Scientist: The surface this binder covers on acylphosphatase from Roseobacteraceae is mostly the N-terminal end of the chain, flanked by strands, loops and one stretch of helix.
The target: MTRPIATEARIRGRVQGVAFRAWTQAQAEKQELRGWVTNNPDGSVSALFVGPKAIVDDMVAQLWGGPGAAVVEDVAAREVDIPAELPEVFMILR
The starting antibody Fv, VH then VL: VH: EVQLVESGGGLVQPGGSLRLSCAASGFTISSYNMHWVRQAPGKGLEWVAYIYLNLGFKSYADSVKGRFTISADTSKNTAYLQMNSLRAEDTAVYYCARNTWTLDHQDVYWGQGTLVTVSS VL: DIQMTQSPSSLSASVGDRVTITCRASQSVKDDLAWYQQKPGKAPKLLIYSASNLQSGVPSRFSGSRSGTDFTLTISSLQPEDFATYYCQQEYYDTPTFGQGTKVEIK

Co-folded model of the target and the binder:
Amino acid sequence: MTRPIATEARIRGRVQGVAFRAWTQAQAEKQELRGWVTNNPDGSVSALFVGPKAIVDDMVAQLWGGPGAAVVEDVAAREVDIPAELPEVFMILR
Amino acid sequence: EVQLVESGGGLVQPGGSLRLSCAASGFTISSYNMHWVRQAPGKGLEWVAYIYLNLGFKSYADSVKGRFTISADTSKNTAYLQMNSLRAEDTAVYYCARNTWTLDHQDVYWGQGTLVTVSS
Amino acid sequence: DIQMTQSPSSLSASVGDRVTITCRASQSVKDDLAWYQQKPGKAPKLLIYSASNLQSGVPSRFSGSRSGTDFTLTISSLQPEDFATYYCQQEYYDTPTFGQGTKVEIK
Repeated sequence: MTRPIATEARIRGRVQGVAFRAWTQAQAEKQELRGWVTNNPDGSVSALFVGPKAIVDDMVAQLWGGPGAAVVEDVAAREVDIPAELPEVFMILR
Repeated sequence: EVQLVESGGGLVQPGGSLRLSCAASGFTISSYNMHWVRQAPGKGLEWVAYIYLNLGFKSYADSVKGRFTISADTSKNTAYLQMNSLRAEDTAVYYCARNTWTLDHQDVYWGQGTLVTVSS
Repeated sequence: DIQMTQSPSSLSASVGDRVTITCRASQSVKDDLAWYQQKPGKAPKLLIYSASNLQSGVPSRFSGSRSGTDFTLTISSLQPEDFATYYCQQEYYDTPTFGQGTKVEIK
């Protein structure tokens, strides 16, 4: 039987200050995924995507493109347990 | 003990409607992926729909889209399958199932099934 | 919806035989394929998940493998309790389709 999954991703490159989080939120909302995206102090971006496995995999693949001003150098992703608490909508965290 | 009990099956005419129930005990249904699977007499298994209530995900097989609606009521710990515009090919035993998954383990629990007969 | 094609539709075998059932997906489903056993009048029983992982309590004579979009269930030495119908199911997409089934009968 199928089930929703959770995937945590870390995106490195020129990915802050280029509307990467807003772009990520827009794509995740279009695909009806739950989770969040945030900037890290080291200049990377972290995200969590929760939803159907094939859709989450497609979202992670899209991260390599990003918005036009971004230059994505690495996407590191791993499956995690679905968190006990999630935002009702896909959110940008501080 | 995990237990799933289907009810609401019966005889209905083509074009009619029927609502199936899957009463759950031993777990909270909103925290699991709940499925409906049907089997026509002498035929194979056909997946019908799932709901994961807490995450807000639903999906339907192409054969039932627009005619069937899956839902759940947490206060009654029960999943439902509303079947409208029924056809002869919808005749089957309908099972509900709970799918549980962790990163390295899967469990599937099944009900006993309820028979739906669509016949004029 | 993804098509899952099982082969053969039925087979006859004797106790002790090695039995092989195949399932082909119409497109990649990664390793996300399950095998179920069903006996008459009973709900299905999960045997294999994620293409090759044996479910707890399932005898080690059952095994699963994948080559691309082709999946195989093998029973290394058929036992009397293994006469049943076997189904594959893809679990990758959110429309988790079953194969049409393979009936294993006593020869």
What holds the two together?

Colleague: Residues are counted straight along each chain, not by an antibody scheme. The target's Met1 and Thr2 sit between VH and VL. VH His35 and Asn99 and VL Gln89 and Glu91 use their side chains to hydrogen-bond the backbone there. To one side, VH Leu55 and Phe57 cover Pro4, Ile82 and the Val50–Pro52 stretch. To the other, VL Asp32 and Tyr92 meet Lys53 and Asp57 on the helix. All of this, the poses as well as the shifts in binding, is a computer model's prediction; none of it has been observed.

Scientist: Start with VL p.Tyr93Ala, in CDR-L3. Tyr93 packs on the target's Ala54, and its backbone hydrogen-bonds Thr2. Does predicted binding rise after this mutation?

Colleague: No, it is predicted to fall, so the incumbent stays. Ala93 keeps the backbone bond to Thr2 but no longer packs on Ala54, while VH Asn33 picks up packing on Arg3. Most likely the small side chain simply leaves Ala54 less well covered.

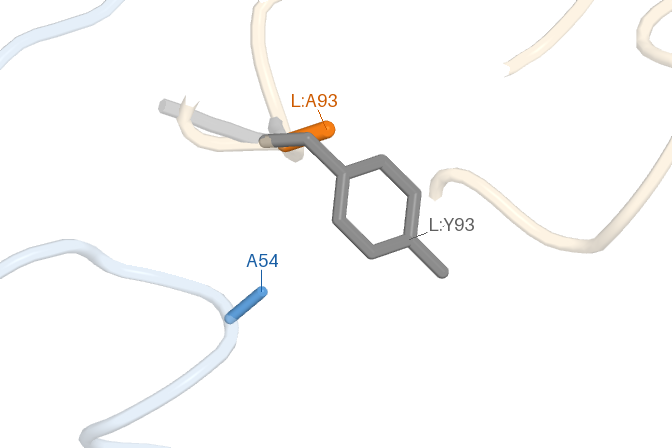
Close-up of VL p.Tyr93Ala, with the target's Ala54 drawn; the old side chain is gray, the new one orange and the target blue. In every panel, a dashed line is a polar contact in that particular model; the description keeps to bonds found in a majority of the models.

Scientist: I'm tempted to drop VH p.Leu55Arg + VL p.Asp32Gly from the panel. Leu55, in CDR-H2, packs on the target's Pro4 and Ile82 and bonds Arg34 through its backbone. Asp32, in CDR-L1, forms a salt bridge with Lys53. Would I be missing a better binder?

Colleague: No, drop it; predicted binding declines sharply. The model gives no pose worth trusting, so there are no new contacts to read. Losing the acid opposite Lys53 and placing a charge against greasy Pro4 and Ile82 could both hurt, but this variant can't separate them.

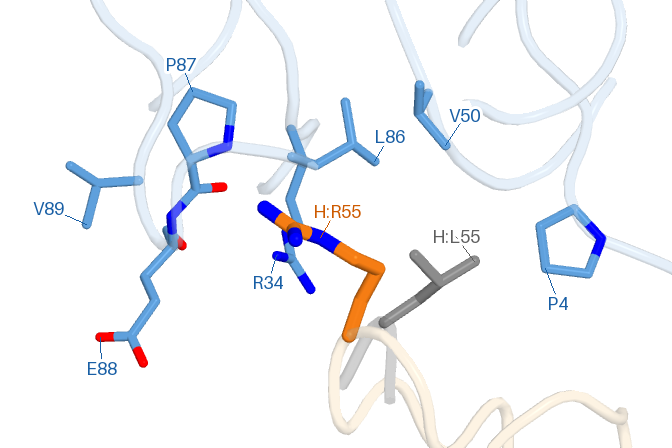
Close-up of VH p.Leu55Arg laid onto the earlier design's pose, with target residues including Pro4, Arg34 and Val50 drawn.

Scientist: Quick sanity check on VH p.Tyr50Phe, in CDR-H2, where Tyr50 packs on the target's Thr2: gain, loss or wash?

Colleague: A predicted loss against the incumbent. Phe50 still packs on Thr2 and adds Pro4, but the neighbours change: Asn33 loses its hydrogen bond to the Thr2 backbone, and Leu55 trades Pro4 for Leu86. Only a hydroxyl is gone, and it made no listed contact with the target, so the cost may lie in those neighbours.

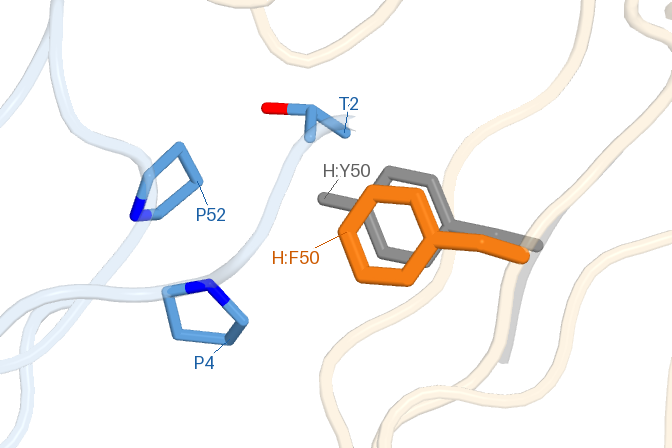
Close-up of VH p.Tyr50Phe, with the target's Thr2, Pro4 and Pro52 drawn.

Scientist: Now VL p.Glu91Lys, in CDR-L3. Glu91 packs on the target's Met1, hydrogen-bonds its backbone, and bonds Thr2 through its own backbone. Should we expect binding to rise?

Colleague: No, the prediction is a fall. The whole binder shifts. Lys91 keeps only a backbone hydrogen bond, now to Arg3, and VH His35 lets go of both Met1 and Thr2. VH Tyr52 reaches Ile82 instead, and Asn54 packs on Ala84. A positive side chain probably sits poorly this close to Arg3.

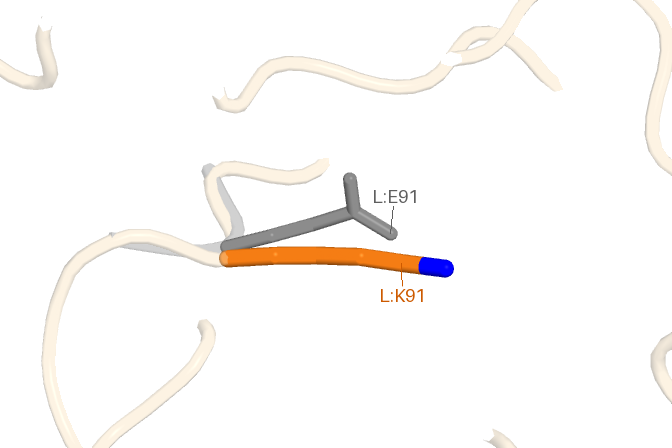
Close-up of VL p.Glu91Lys, the old binder laid onto the new pose; no target residue is close enough to be drawn.

Scientist: I'm also inclined to skip VH p.Phe57Tyr + VL p.Asp32Tyr. Phe57, in CDR-H2, packs on the target's Pro4, Val50, Gly51 and Pro52; Asp32 is still the partner of Lys53. Would skipping it cost us a better binder?

Colleague: No, skip it; the model expects much weaker binding. Again there is no reliable pose. Tyrosine cannot replace the charge of Asp32 opposite Lys53, which may be part of the problem, but the share belonging to position 57 is unknown.

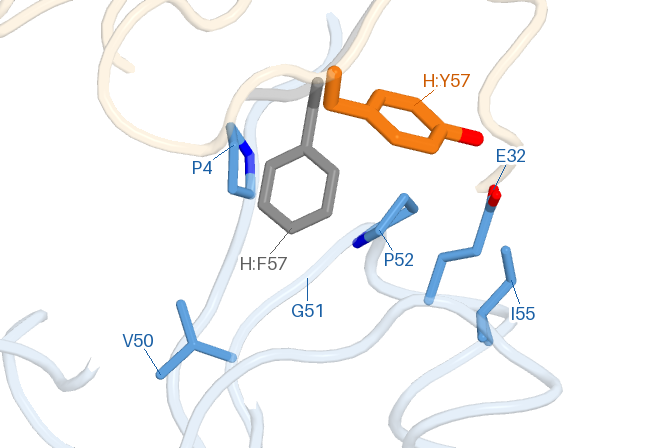
Close-up of VH p.Phe57Tyr laid onto the earlier design's pose, with target residues including Pro4, Glu32, Val50 and Pro52 drawn.

Scientist: VH p.Tyr52Gly, also in CDR-H2, removes a side chain that packs on the target's Pro4. Gain, loss or wash?

Colleague: A predicted gain, and this variant becomes the incumbent. Gly52 itself has no steady contact. Around it, Asn33 now bonds Thr2 itself rather than its backbone, Trp101 hydrogen-bonds the Thr2 backbone, and Asp104 forms a salt bridge with Arg3. His35 loses its bond to Thr2, and Val37 its packing on Met1. Removing the bulk seems to let the neighbouring loops settle differently, at a net profit.

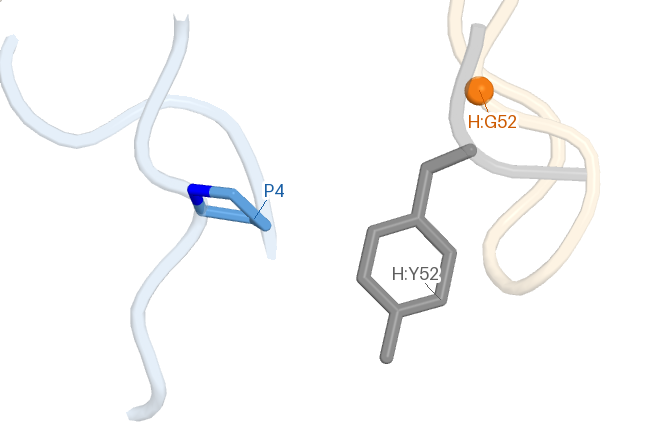
Close-up of VH p.Tyr52Gly, with the target's Pro4 drawn.

Scientist: With Gly52 in place, back to position 50: VH p.Tyr50Asp. Tyr50 still packs on the target's Thr2. Does binding rise?

Colleague: No, it is predicted to fall a long way, and no dependable pose comes with it. A short, charged side chain is probably a poor stand-in for an aromatic ring that works by packing.

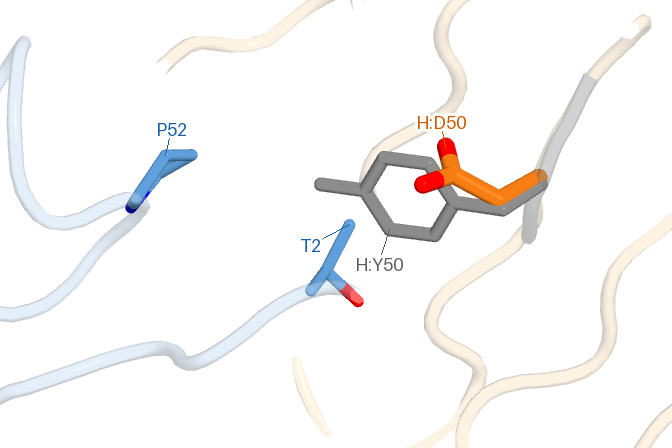
Close-up of VH p.Tyr50Asp laid onto the earlier design's pose, with the target's Thr2 and Pro52 drawn.

Scientist: Then there is VH p.Asn33Val + p.Trp101Met, in CDR-H1 and CDR-H3. Asn33 hydrogen-bonds the target's Thr2; Trp101 bonds the Thr2 backbone and packs on Arg3. If I drop this pair, do I miss a better binder?

Colleague: Yes, keep it; the model predicts better binding, and the pair joins Gly52 in the new incumbent. Val33 packs on Arg3 and Met101 on Ile82. His35 regains its bond to the Thr2 backbone, Val37 its packing on Met1, and Asn54 its backbone bond to Arg34. The price is the Asp104–Arg3 salt bridge and a backbone bond between VL Tyr92 and Ala54. Greasy Met101 plausibly suits Ile82, but the two mutations came together, so neither earns the credit alone.

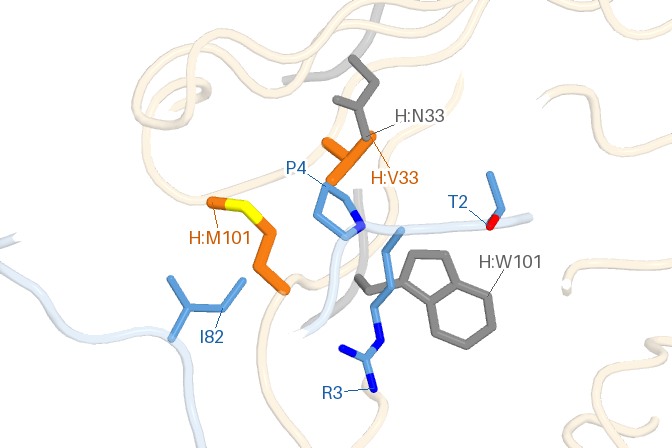
Close-up of VH p.Asn33Val + p.Trp101Met, with the target's Thr2, Arg3, Pro4 and Ile82 drawn.

Scientist: Against that incumbent, VL p.Pro96Asp, at the end of CDR-L3. Pro96 packs on the target's Thr2. Gain, loss or wash?

Colleague: A loss, by prediction. Asp96 finds no steady contact, and VH suffers too: Val33 leaves Arg3, Asn54 loses its bond to Arg34, and Phe57 comes off Pro52. A charged side chain likely can't replace proline's nonpolar packing.

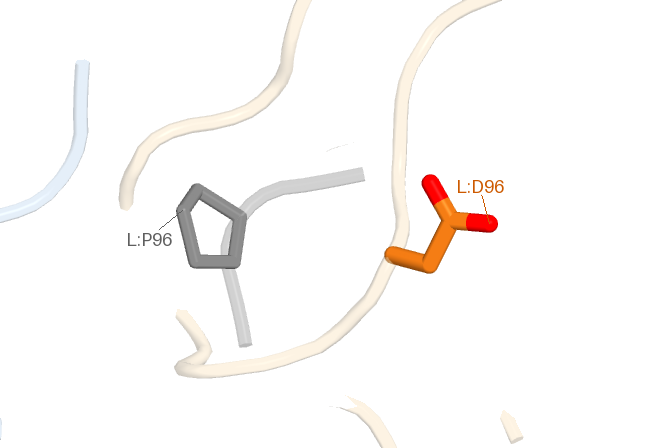
Close-up of VL p.Pro96Asp, the old binder laid onto the new pose; no target residue is close enough to be drawn.

Scientist: Next, VH p.Asn99Ile + p.Thr102Ser, both in CDR-H3. Asn99's side chain hydrogen-bonds the backbone of the target's Met1 and Thr2, and it packs on Met1. Thr102 only grazes Arg3 and Asp81. Is binding expected to rise?

Colleague: No, a large drop is predicted. The binder moves: Ile99 holds nothing steadily, His35 loses Met1 and its bond to Thr2, and Asn54 shifts to Pro83 and Ala84. Ser102 does gain a hydrogen bond to the Glu79 backbone. Isoleucine's side chain cannot hydrogen-bond, which probably matters here, though the variant doesn't isolate it.

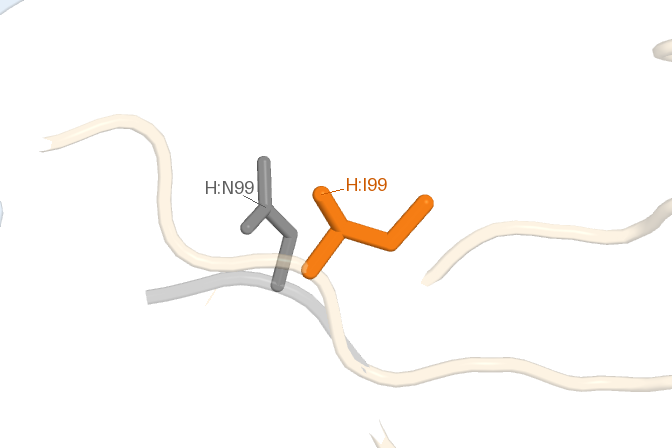
Close-up of VH p.Asn99Ile, the old binder laid onto the new pose; no target residue is close enough to be drawn.

Scientist: VH p.Val33Met lengthens the side chain that now packs on the target's Arg3. I could leave it out; would that lose us a better binder?

Colleague: No, leave it out; binding is predicted to decline. Yet Met33 packs on both Arg3 and Pro4, and VL Tyr92 regains its backbone bond with Ala54. The contacts don't explain the loss.

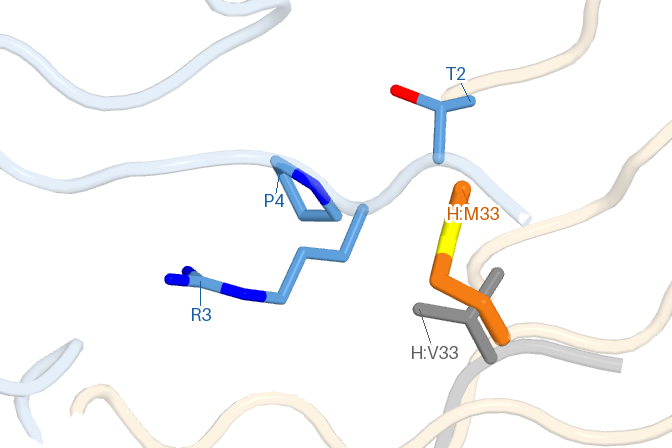
Close-up of VH p.Val33Met, with the target's Thr2, Arg3 and Pro4 drawn.

Scientist: On the helix side, VL p.Tyr92Arg, in CDR-L3. Tyr92 packs on the target's Lys53, Ala54 and Asp57 and hydrogen-bonds Asp57. Gain, loss or wash?

Colleague: A predicted loss, even though Arg92 makes a salt bridge with Asp57 and VL Lys30 makes another. Arg92 no longer packs on Lys53, and in VH, Asn54 loses Arg34 and Phe57 loses Pro52. Arginine's positive charge is probably awkward beside Lys53.

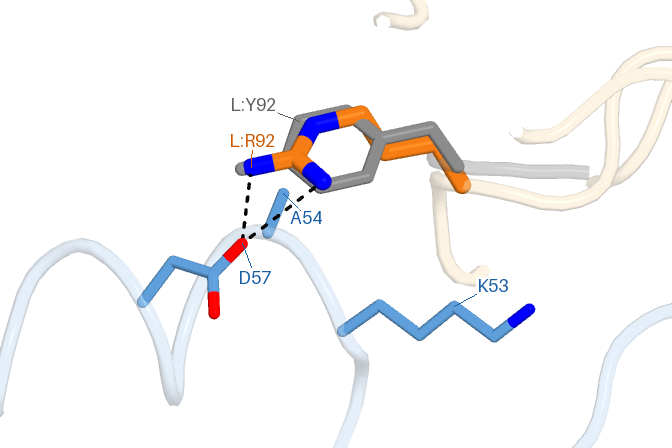
Close-up of VL p.Tyr92Arg, with the target's Lys53, Ala54 and Asp57 drawn.

Scientist: VH p.Phe57Tyr + VL p.Tyr92Phe adds a hydroxyl at one position and removes one at the other. Phe57 now packs on the target's Arg34 as well as Pro4 and Val50 to Pro52; Tyr92 is as before. Does that raise binding?

Colleague: No, the model has it falling far below the incumbent. Tyr57 hydrogen-bonds the backbone of Glu32 and Val50 but stops packing on Arg34 and Val50. Phe92 keeps its packing but, without a hydroxyl, loses the bond to Asp57. Either change could be costly; the pair doesn't say which.

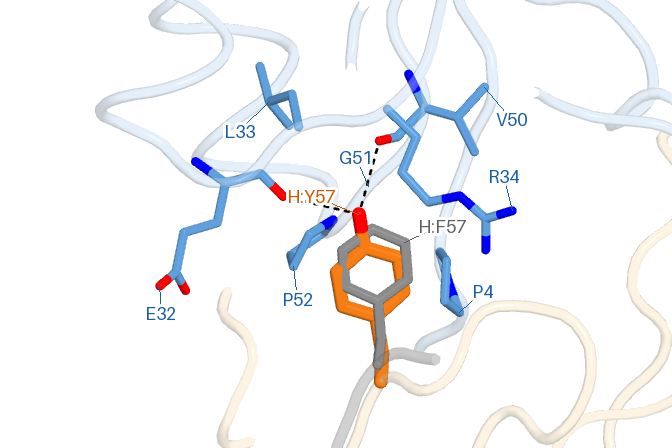
Close-up of VH p.Phe57Tyr, with target residues including Pro4, Glu32, Arg34 and Val50 drawn.

Scientist: What about VL p.Asp32Trp + p.Tyr93Trp? Asp32 has its salt bridge with the target's Lys53, and Tyr93 packs on Ala54. Can I drop it without missing something better?

Colleague: Yes, drop it; much weaker binding is predicted. Trp32 packs on Arg3 and Lys53, and Trp93 still packs on Ala54, but the salt bridge is gone and VH Leu103 loses a backbone bond to Asp81. The missing charge pair is a likely contributor, with the split between the two mutations unknown.

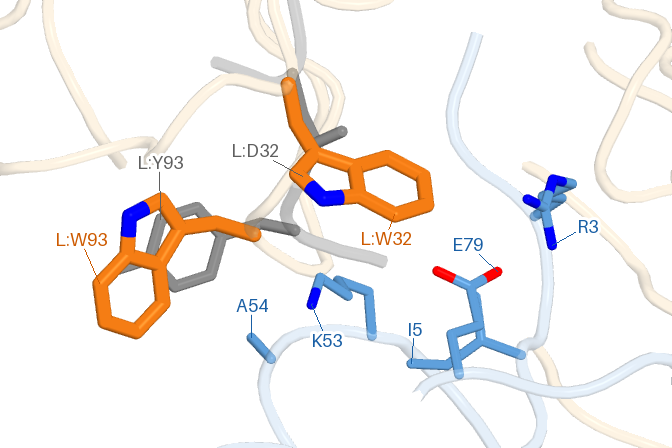
Close-up of VL p.Asp32Trp + p.Tyr93Trp, with target residues including Arg3, Lys53 and Ala54 drawn.

Scientist: VL p.Asp32Lys tests that position alone, reversing the charge that faces the target's Lys53. Gain, loss or wash?

Colleague: Loss, according to the model. Lys32 scarcely meets Lys53, and VH Asn99 loses its bond to the Thr2 backbone. Two positive charges facing each other probably repel.

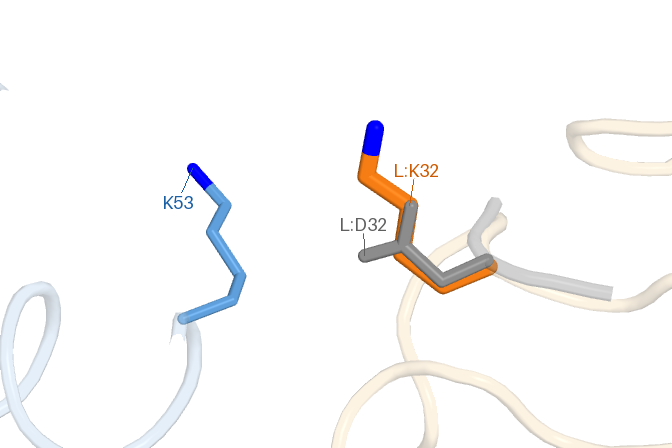
Close-up of VL p.Asp32Lys, with the target's Lys53 drawn.

Scientist: And VL p.Tyr92Leu, which swaps the ring over the target's Lys53, Ala54 and Asp57 for a smaller greasy side chain? Does binding go up?

Colleague: No, it is predicted to drop a long way. Leu92 packs on Lys53 and Ala54 but loses Asp57. Lys30 bridges to Asp57 and Tyr93's backbone bonds Thr2, while VH Val33 comes off Arg3. Leucine has neither ring nor hydroxyl, and the new contacts apparently don't compensate.

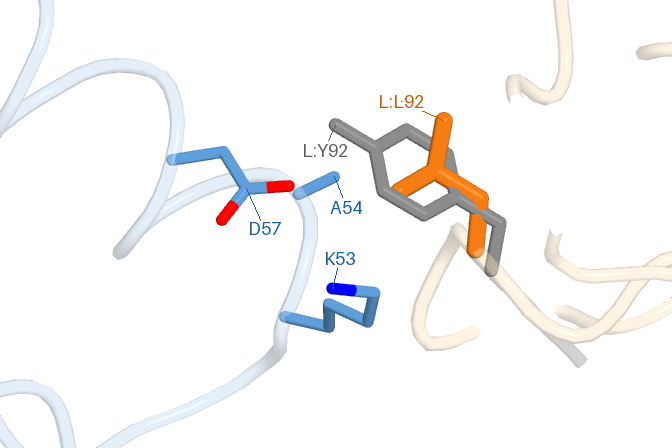
Close-up of VL p.Tyr92Leu, with the target's Lys53, Ala54 and Asp57 drawn.

Scientist: So where does that leave the best design?

Colleague: With the start plus VH p.Tyr52Gly, p.Asn33Val and p.Trp101Met, predicted to bind better than the start.
The best design, VH then VL: VH: EVQLVESGGGLVQPGGSLRLSCAASGFTISSYVMHWVRQAPGKGLEWVAYIGLNLGFKSYADSVKGRFTISADTSKNTAYLQMNSLRAEDTAVYYCARNTMTLDHQDVYWGQGTLVTVSS VL: DIQMTQSPSSLSASVGDRVTITCRASQSVKDDLAWYQQKPGKAPKLLIYSASNLQSGVPSRFSGSRSGTDFTLTISSLQPEDFATYYCQQEYYDTPTFGQGTKVEIK

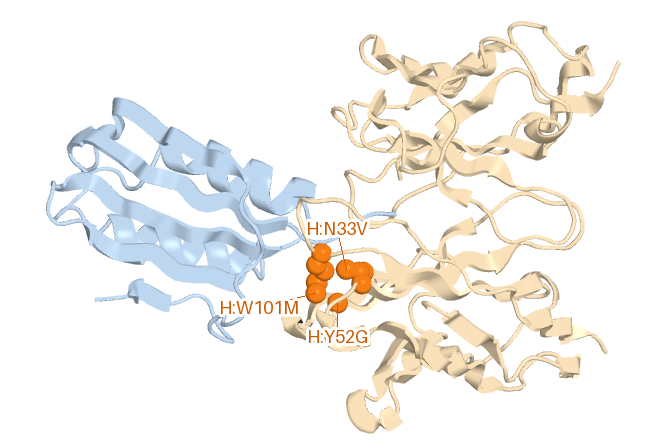
The whole final complex, target pale blue and binder pale orange, with the side chains that differ from the start as orange spheres.

Scientist: What does this target want from a binder?

Colleague: The predictions favor four things. First, hold the N-terminal end with side chains that hydrogen-bond its backbone. VL Glu91 should stay acidic, since lysine is predicted to lose and shift the pose. VH Asn99 looks similar, though its only test came paired.

Second, face the helix with an acid at VL 32, opposite Lys53. Lysine alone loses there, and every neutral replacement fails in company. At VL 92, keep tyrosine: arginine and leucine each lose alone, and phenylalanine loses in a pair.

Third, match the packing. VH Tyr50 tolerates neither phenylalanine nor aspartate, VL Tyr93 is worse as alanine, and VL Pro96 is worse as aspartate. VH Leu55 and Phe57 should probably stay nonpolar, but they were changed only in pairs.

Fourth, don't assume bigger is better. Glycine beats tyrosine at VH 52, and valine beats methionine at VH 33. Methionine at VH 101 is favored only together with Val33. Avoid positive charge near Arg3 and Lys53, and don't count on a new contact to repay a lost one.